# Worked Problems: A Nanobody Against a DUF2188 Domain-Containing Protein

The target is a DUF2188 domain-containing protein from Streptomycetaceae, possibly one domain of a longer chain.

Target sequence: MTQFETVAPTEAHPTRDEYVVERDLGDGRWVVDSISPAPIPEQAATDAASFIGAWPDHDAAYRIVRRTITSTVIAVHPNPKENQA

Starting nanobody, the first parent sequence: QVQLVESGGGLVQAGGSLRLSCAVSGRLSSNYAVGWFRQAPGKEREFVAGIIVRGGKTYVADSAKGRFTISRDNAKNSVYLQMDSLKPEDTALYYCAAQELPEGSTRPGLFLFQYWGQGTQVTVSS

Co-folded model of the target and the binder:
């Protein structure tokens, strides 16, 4: 039997942004850059934007994508032992 | 632990020159890039120039092309930014930064500089 209790939506984790650098393969398909595949924080994205502009032999298109991540609790399954000591 | 220390900043009249130095200490891999960034009050930090240690390839922002030259000495312990024909809009706090690159890489595909200096002030008076 399910023990889940539906709850009013609440923020499970603080909303945050992360940024990724994407490279166009030349056919309109954008993929995460293979050299910098991990998401980066906002300041690093700002640095990257200014750096891309200075890249003298950029014969590939690049873009920086902001991802906004929200986390919502939609159900709770309480510990059946009443409380966590 | 990698440390970067900038020096060579100061006050100079428009049209003048300065040479900034970035002393790199600690242990980095054999393939890394060093970049210069600058930030003026109220503005976002912007890339100025960079060099990839392996191969010596350089990159210079459009605002600095023809005026600034980045280089590295043979000992590979310091990176220099020669700034000529300085303008008041070059006034900023200048930082050097470094990023480690994959062993075979000859391009700075990484847009995350891992190590940063504390900055050296450049002020260009009109």
């Amino acid at each position: 039997m399910t023990q889940f209790e539906t709850v009013a939506p609440t923020e499970a984790h603080p909303t945050r942004d992360e940024y990724v650098v994407e490279r166009d393969l030349g056919d309109g398909r954008w993929v995460v850059d293979s050299i910098s595949p991990a998401p980066i924080p906002e300041q690093a994205a700002t640095d990257a934007a200014s750096f891309i502009g200075a890249w003298p032999d950029h014969d590939a298109a690049y873009r920086i994508v902001r991802r906004t991540i929200t986390s919502t609790v939609i159900a709770v399954h309480p510990n059946p032992k009443e409380n966590q000591a | 632990q990698v440390q970067l220390v900038e020096s060579g900043g100061g006050l100079v009249q428009a049209g003048g020159s300065l040479r900034l130095s970035c002393a790199v200490s600690g242990r980095l891999s054999s393939n890394y890039a060093v970049g210069w960034f600058r930030q003026a009050p109220g503005k976002e930090r912007e890339f100025v120039a960079g060099i990839i240690v392996r191969g010596g390839k350089t990159y210079v922002a459009d605002s600095a092309k023809g005026r600034f030259t980045i280089s590295r000495d043979n000992a590979k312990n310091s990176v220099y930014l020669q700034m000529d024909s300085l303008k008041p809009e070059d006034t900023a706090l200048y930082y050097c930064a470094a990023q480690e690159l994959p062993e075979g890489s000859t391009r700075p595909g990484l847009f995350l500089f891992q190590y940063w200096g504390q900055g050296t002030q450049v002020t260009v008076s009109s």

Structures and binding changes alike are computed by a model that judges predicted interfaces; none is measured. Residues are numbered sequentially along each chain as shown.

## CDR3 beside I35, S36 and W55

Problem: True or false: the R107L/P108S mutant would outperform the parent sequence in binding the target.

Solution: False; the two are predicted to tie, so the parent sequence stays. In CDR3, binder R107 forms a salt bridge with target D33, packs on I35 and hydrogen-bonds to Y62, but also sits near the like charge of R23. L107 packs on W55 instead. P108 packs on F51 and W55, whereas S108 packs on I35. Perhaps losing R107's attractive contacts is offset by escaping R23 and by the new packing.

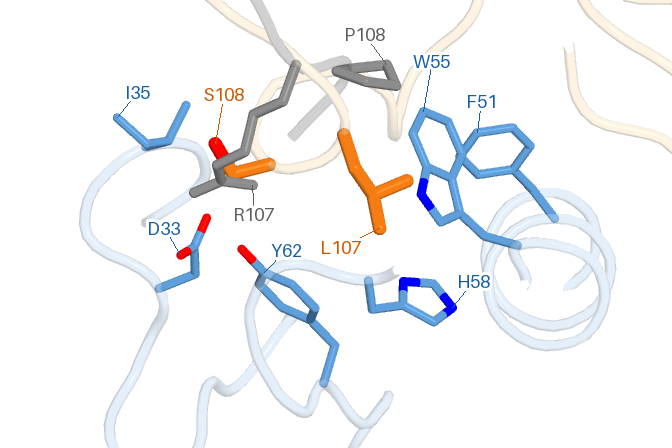
R107L/P108S, with the old side chains gray, the new ones orange and target residues including D33, I35, F51 and W55 blue. These views use one predicted model apiece and draw its polar contacts as dashes; a bond that most other predictions lack is treated as absent in the text.

Problem: Does the G109S/L110M mutant, also in CDR3, make a weaker binder of the target?

Solution: Yes, a weaker binder is predicted, and neither substitution is kept. The backbone of G109 hydrogen-bonds to target S36, while L110 has no steady contact. The model gives no reliable placement for the mutant, so its new contacts are unknown. Serine's added side chain may disturb the loop at G109, but the pair does not separate the two effects.

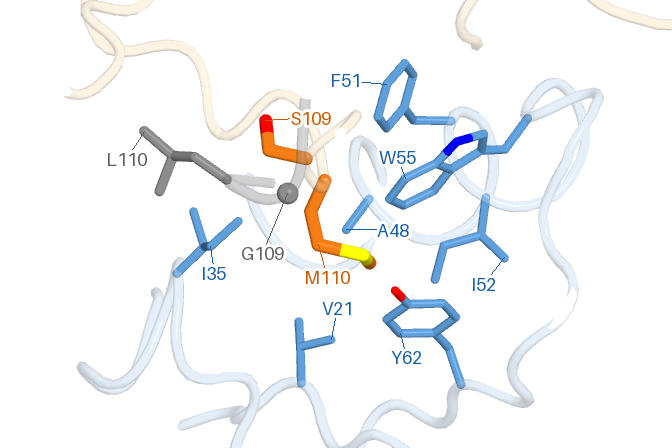
G109S/L110M laid onto the earlier design's pose, with target residues including I35, F51, W55 and Y62.

## CDR2 and CDR3 around W55

Problem: Would the Y59R/F111R mutant bind the target less well than the parent sequence?

Solution: Yes, less well, by prediction; the parent sequence stands. Y59, in CDR2, packs on target W55 and P56. F111, in CDR3, packs on V21, A48, I52 and W55. Arginine would bring a positive charge to each of these largely hydrophobic spots, a likely poor match. The mutant's own contacts cannot be read with confidence, nor can the blame be divided.

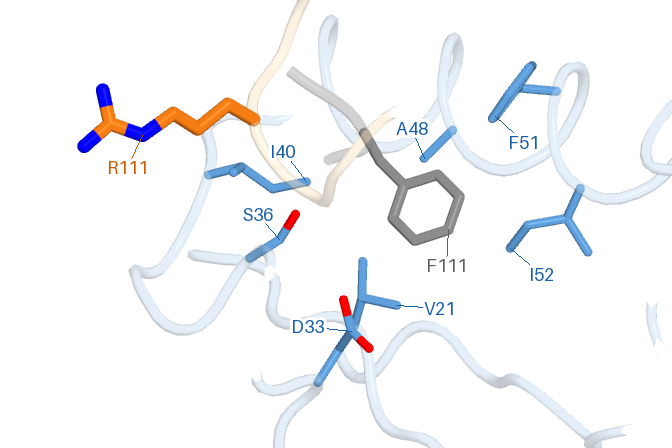
F111R laid onto the earlier design's pose, with target residues including V21, A48, F51 and I52.

Problem: Classify the effect of P102G/L110V, both in CDR3, on binding to the target as increased, decreased or unchanged.

Solution: Decreased, the model predicts, so neither substitution is carried forward. P102 packs on target I35, and L110 still has no steady contact. Glycine has no side chain to cover I35 and makes the backbone more flexible, which may explain some of the loss. L110V could also contribute, and the mutant's pose is too uncertain to settle it.

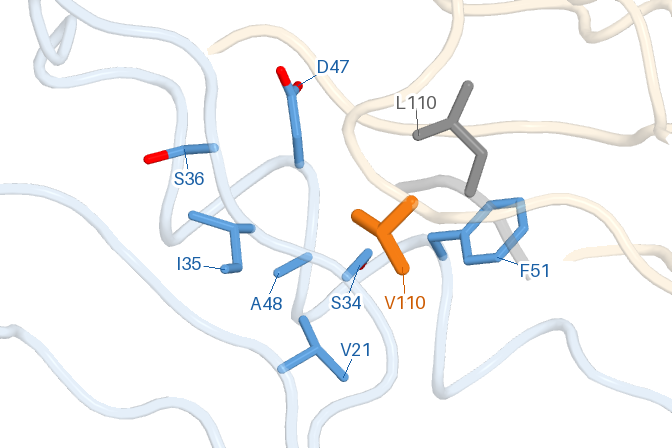
L110V, with target residues including V21, I35, A48 and F51.

Problem: Answer with up, down or flat: how does F111I affect binding?

Solution: Down, in the prediction, and F111 remains. This is a single substitution, so the effect belongs to position 111 in this parent sequence. The phenylalanine packs on target V21, A48, I52 and W55. Isoleucine is also hydrophobic, so polarity is not the problem; its smaller side chain may fill the space less well with the rest of the loop as it stands. No dependable new contacts are available to test that idea.

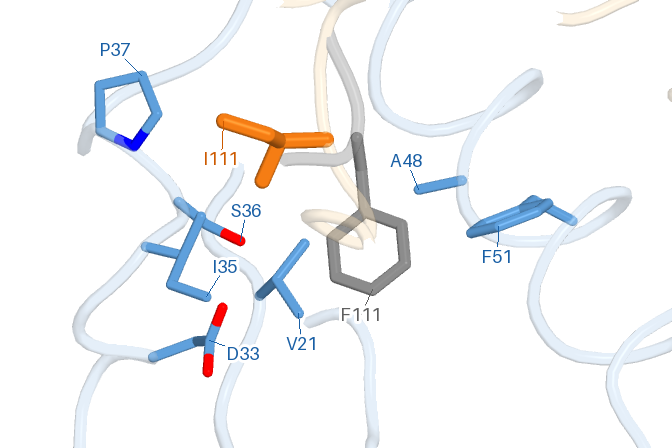
F111I, with target residues including V21, I35, A48 and F51.

Problem: Is the Y59E/G109S mutant a poorer binder of the target than the parent sequence?

Solution: Yes, a poorer binder is predicted, and the parent sequence is unchanged. Y59 packs on target W55 and P56, and the backbone of G109 hydrogen-bonds to S36. Glutamate replaces an aromatic ring with a negative charge, which probably suits W55 and P56 badly. G109S may add to the damage; the mutant's contacts are unresolved.

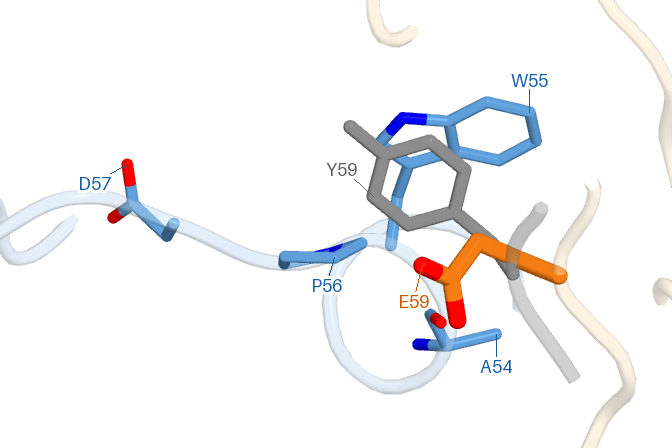
Y59E, with target residues A54, W55, P56 and D57.

Problem: True or false: the K57R/P108L mutant would outperform the parent sequence in binding the target.

Solution: False; it is predicted to underperform, and both original residues stay. In CDR2, K57 forms a salt bridge with target D57. Arginine keeps the positive charge, so charge alone gives no reason for a loss. P108 packs on F51 and W55, where the different shape of leucine may fit less well. That remains a guess, since the substitutions came together and the new pose is unclear.

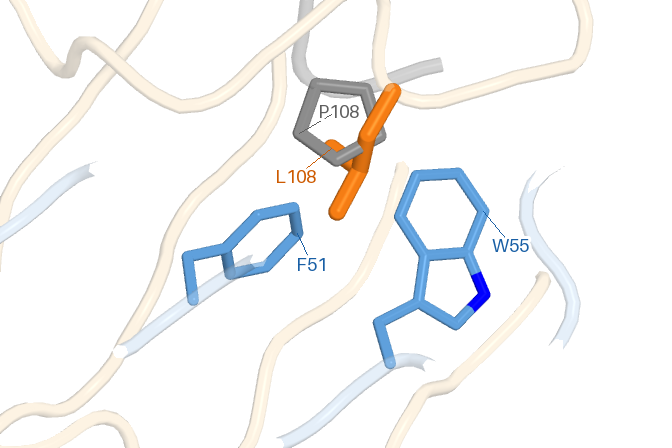
P108L, with target residues F51 and W55.

## CDR3 toward I40

Problem: Does the F111E/L112Y change make this nanobody a weaker binder of the target?

Solution: Yes, weaker, according to the prediction; the parent sequence is retained. F111 packs on target V21, A48, I52 and W55, and its neighbor L112 packs on I40. A negative charge at 111 would probably be costly against those hydrophobic residues. Tyrosine at 112 is larger and more polar than leucine, so it may matter too. The model does not place either new side chain reliably.

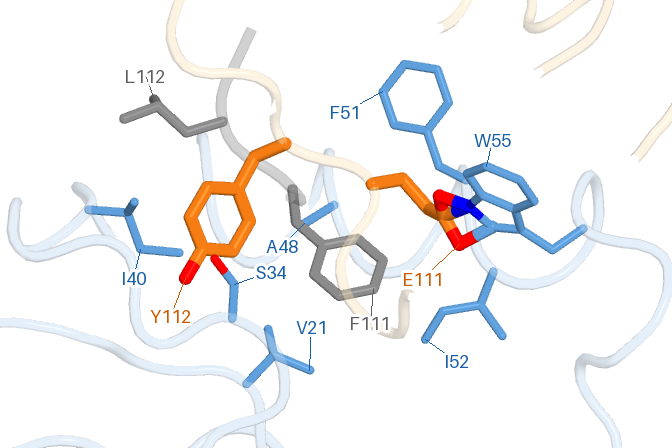
F111E/L112Y, with target residues including V21, I40, A48 and W55.

Problem: Would the P102M/F111W mutant bind the target less well than the parent sequence?

Solution: Yes, less well is the prediction, and neither substitution is adopted. P102 packs on target I35; F111 lies against V21, A48, I52 and W55. Both replacements are hydrophobic, so lost greasiness is not an obvious cause. Tryptophan's extra bulk may be hard to accommodate, but methionine at 102 could be responsible instead, and the mutant's contacts are uncertain.

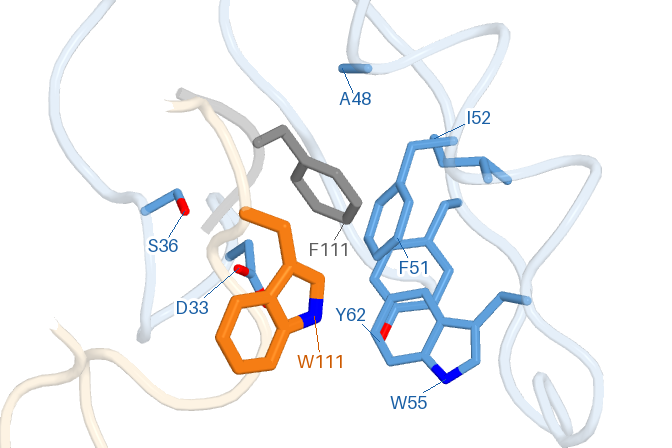
F111W laid onto the earlier design's pose, with target residues including A48, F51, I52 and W55.

Problem: Classify the effect of L112E on binding to the target as increased, decreased or unchanged.

Solution: Decreased, by prediction, so L112 stays. With only one substitution, the loss can be assigned to this position. Leucine packs on target I40, a hydrophobic partner. Glutamate offers a negative charge there, which is likely to be unfavorable, although its actual placement is not resolved.

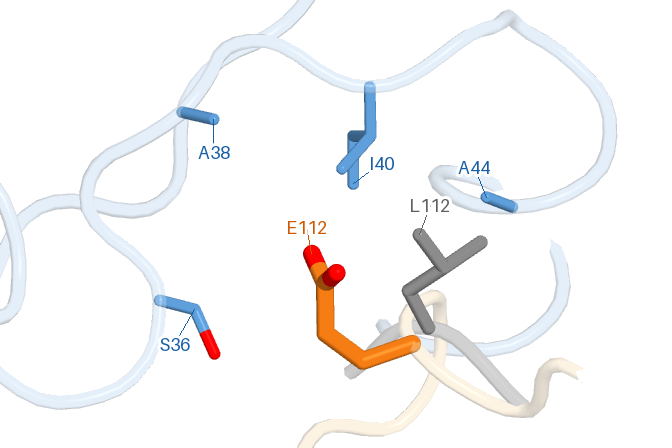
L112E laid onto the earlier design's pose, with target residues S36, A38, I40 and A44.

## CDR1 and CDR3 across F51 and I35

Problem: Answer with up, down or flat: how does the A33L/G109F mutant affect binding?

Solution: Up, in the prediction, and both substitutions enter the parent sequence. In CDR1, A33 has no steady contact, but L33 packs on target F51. In CDR3, G109 gives up its backbone hydrogen bond to S36, and F109 packs on I35. L110 now reaches Y62, while R107 loses its packing on I35, its hydrogen bond to Y62 and its closeness to R23. The added hydrophobic contact may outweigh the losses; the pair shares the credit.

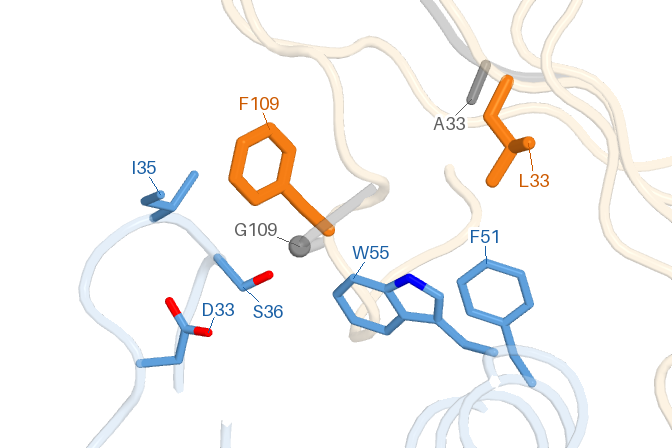
A33L/G109F, with target residues D33, I35, S36, F51 and W55.

Problem: Is the P108F mutant a poorer binder of the target than this new parent sequence?

Solution: Yes, and by a large margin in the prediction; P108 remains. Proline packs on target F51 and W55. Phenylalanine could in principle stack with those aromatic residues, yet the model expects a severe loss and finds no reliable pose. The likeliest simple reason is size: a much larger side chain may not fit here.

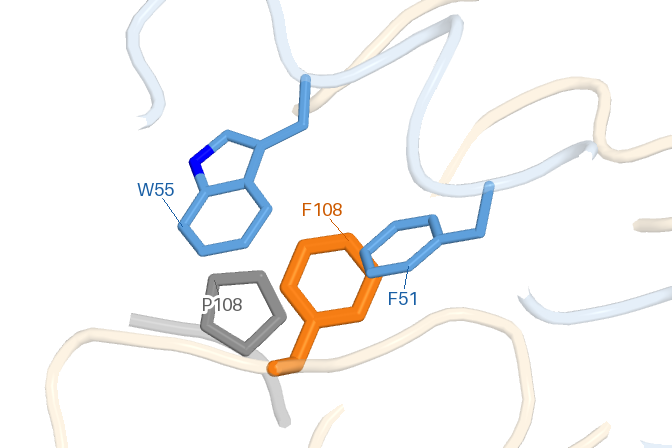
P108F laid onto the earlier design's pose, with target residues F51 and W55.

Problem: True or false: the F111L/F113L mutant would outperform the parent sequence in binding the target.

Solution: False; it is predicted to underperform, and both phenylalanines stay. In the current parent sequence, F111 packs on target V21 and S36, and F113 packs on F51. Leucine preserves hydrophobic character at both sites but removes the rings. Losing the aromatic partner for F51 may hurt, though the pair cannot show which position matters more, and the new contacts are unclear.

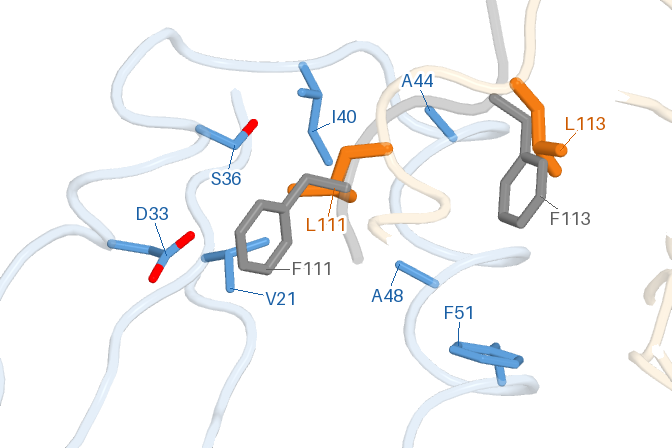
F111L/F113L, with target residues including V21, S36, A48 and F51.

Problem: Does the F109N/F113M change make this nanobody a weaker binder of the target?

Solution: Yes, much weaker, the model predicts; neither substitution is kept. F109 packs on target I35 and F113 on F51. Asparagine is polar and poorly matched to I35, while methionine is hydrophobic but lacks a ring. Either loss could contribute to the large drop, and no trustworthy pose separates them.

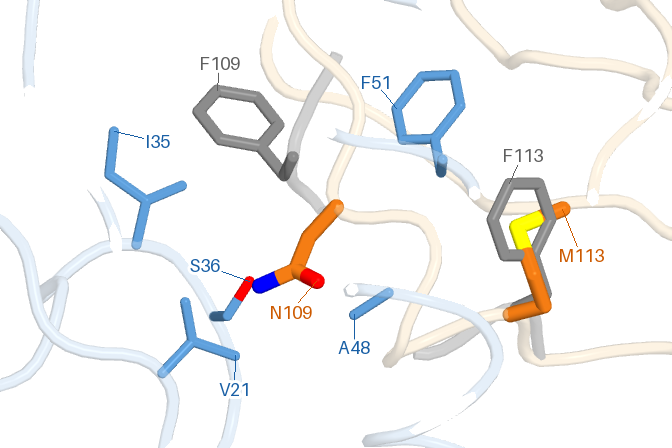
F109N/F113M laid onto the earlier design's pose, with target residues V21, I35, S36, A48 and F51.

Problem: Would the P108V/L112G mutant bind the target less well than the parent sequence?

Solution: Yes, less well in the prediction, so the parent sequence holds. V108 keeps the packing on target F51 and W55. L112 makes only light contact with P37 and A44, and G112 makes none that is steady. Elsewhere, L110 loses F51, while R107 regains I35 but again lies near R23. Glycine's missing side chain may account for part of the loss, without excluding an effect of valine.

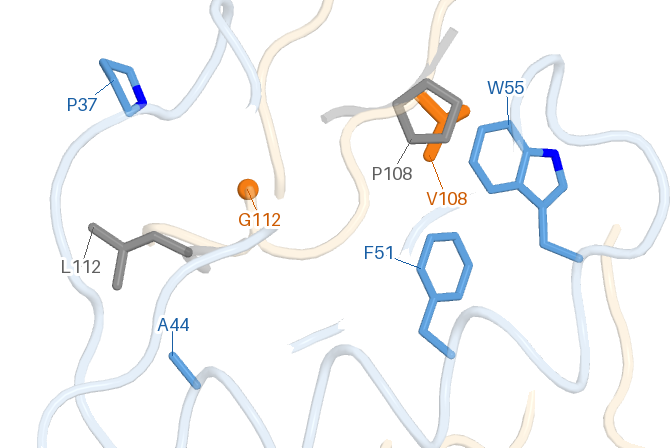
P108V/L112G, with target residues P37, A44, F51 and W55.

## CDR2 and CDR3 facing W55 and Y62

Problem: Classify the effect of Y59H/L110R on binding to the target as increased, decreased or unchanged.

Solution: Increased, by prediction, and both substitutions are carried forward. Y59 packs on target W55; H59 keeps that contact and its side chain hydrogen-bonds to the backbone of A54. L110 packs on F51, I52, W55 and Y62, whereas R110 only grazes I35 and F51. The pose shifts, and binder residues L33, F47 and I52 all gain packing on W55, while F111 loses S36. This extra packing may repay what L110 gave up, but the pair does not reveal each substitution's share.

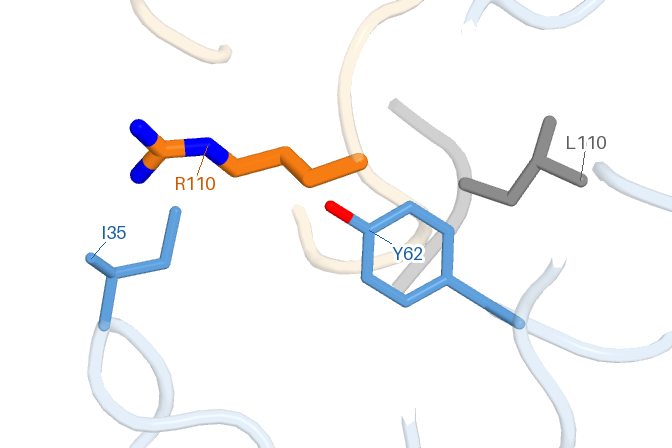
L110R, with the old binder laid onto the new pose and target residues I35 and Y62.

Problem: Answer with up, down or flat: how does F111I affect binding in this parent sequence?

Solution: Up, the model predicts, and I111 is kept. F111 now packs on target A48, I52, H58 and Y62. I111 keeps A48, I52 and Y62, loses H58, and gains V21 and I64. Isoleucine's compact hydrophobic side chain may suit these aliphatic neighbors better in the shifted pose. The same substitution was predicted to hurt the starting nanobody, so its value depends on the surrounding sequence.

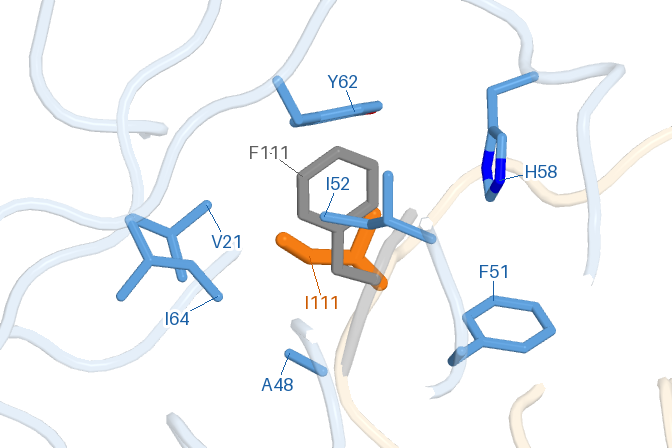
F111I, with target residues including V21, A48, I52, Y62 and I64.

The best design overall is this last mutant, carrying A33L, Y59H, G109F, L110R and F111I. It is predicted to bind far better than the start, with moderate confidence in its interface.

Final sequence: QVQLVESGGGLVQAGGSLRLSCAVSGRLSSNYLVGWFRQAPGKEREFVAGIIVRGGKTHVADSAKGRFTISRDNAKNSVYLQMDSLKPEDTALYYCAAQELPEGSTRPFRILFQYWGQGTQVTVSS

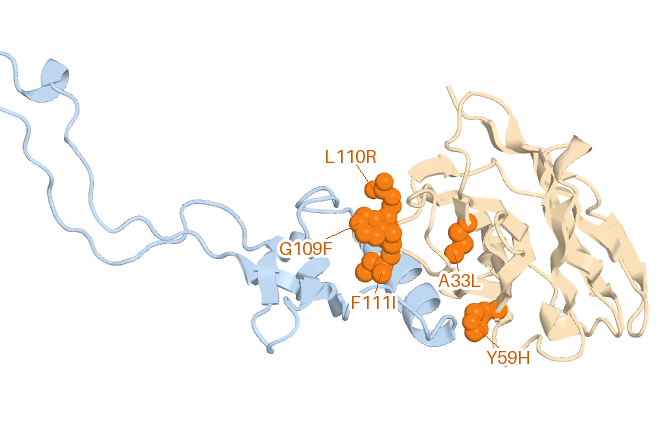
The whole final complex, with the target pale blue, the binder pale orange and the side chains that differ from the start shown as orange spheres.

## What this target wants from a binder

The predictions favor hydrophobic side chains against the target's F51 and W55. L33 and F113 help cover F51, and L33 also reaches W55. Replacing F113 with leucine or methionine appears only in weaker pairs, so keeping its ring is sensible but not proven necessary. P108 also belongs here: phenylalanine alone is strongly disfavored, leucine and valine occur in weaker pairs, and serine occurs in a tie.

Position 111 wants an uncharged, hydrophobic side chain facing V21, A48 and I52. Whether phenylalanine or isoleucine is better depends on the rest of the binder. Position 112 favors leucine; glutamate alone is predicted to hurt. At 109, phenylalanine belongs to a favorable pair, while serine and asparagine appear only in unfavorable ones. P102 is best left alone, with the doubt that glycine and methionine were both tried in pairs.

At 59, histidine is favored together with R110, while arginine and glutamate appear in weaker pairs. Positive residues suit the target's acidic spots: in the final model, R45 pairs with D47, and K57 and R107 with D57. Yet the early tie with L107 warns against calling R107 essential. The framework contacts from F37, E44, R45, F47 and W116 were never varied, so their importance is untested.

Above all, avoid charge against the hydrophobic surface and excess bulk at 108, and reconsider a substitution when the pose around it changes.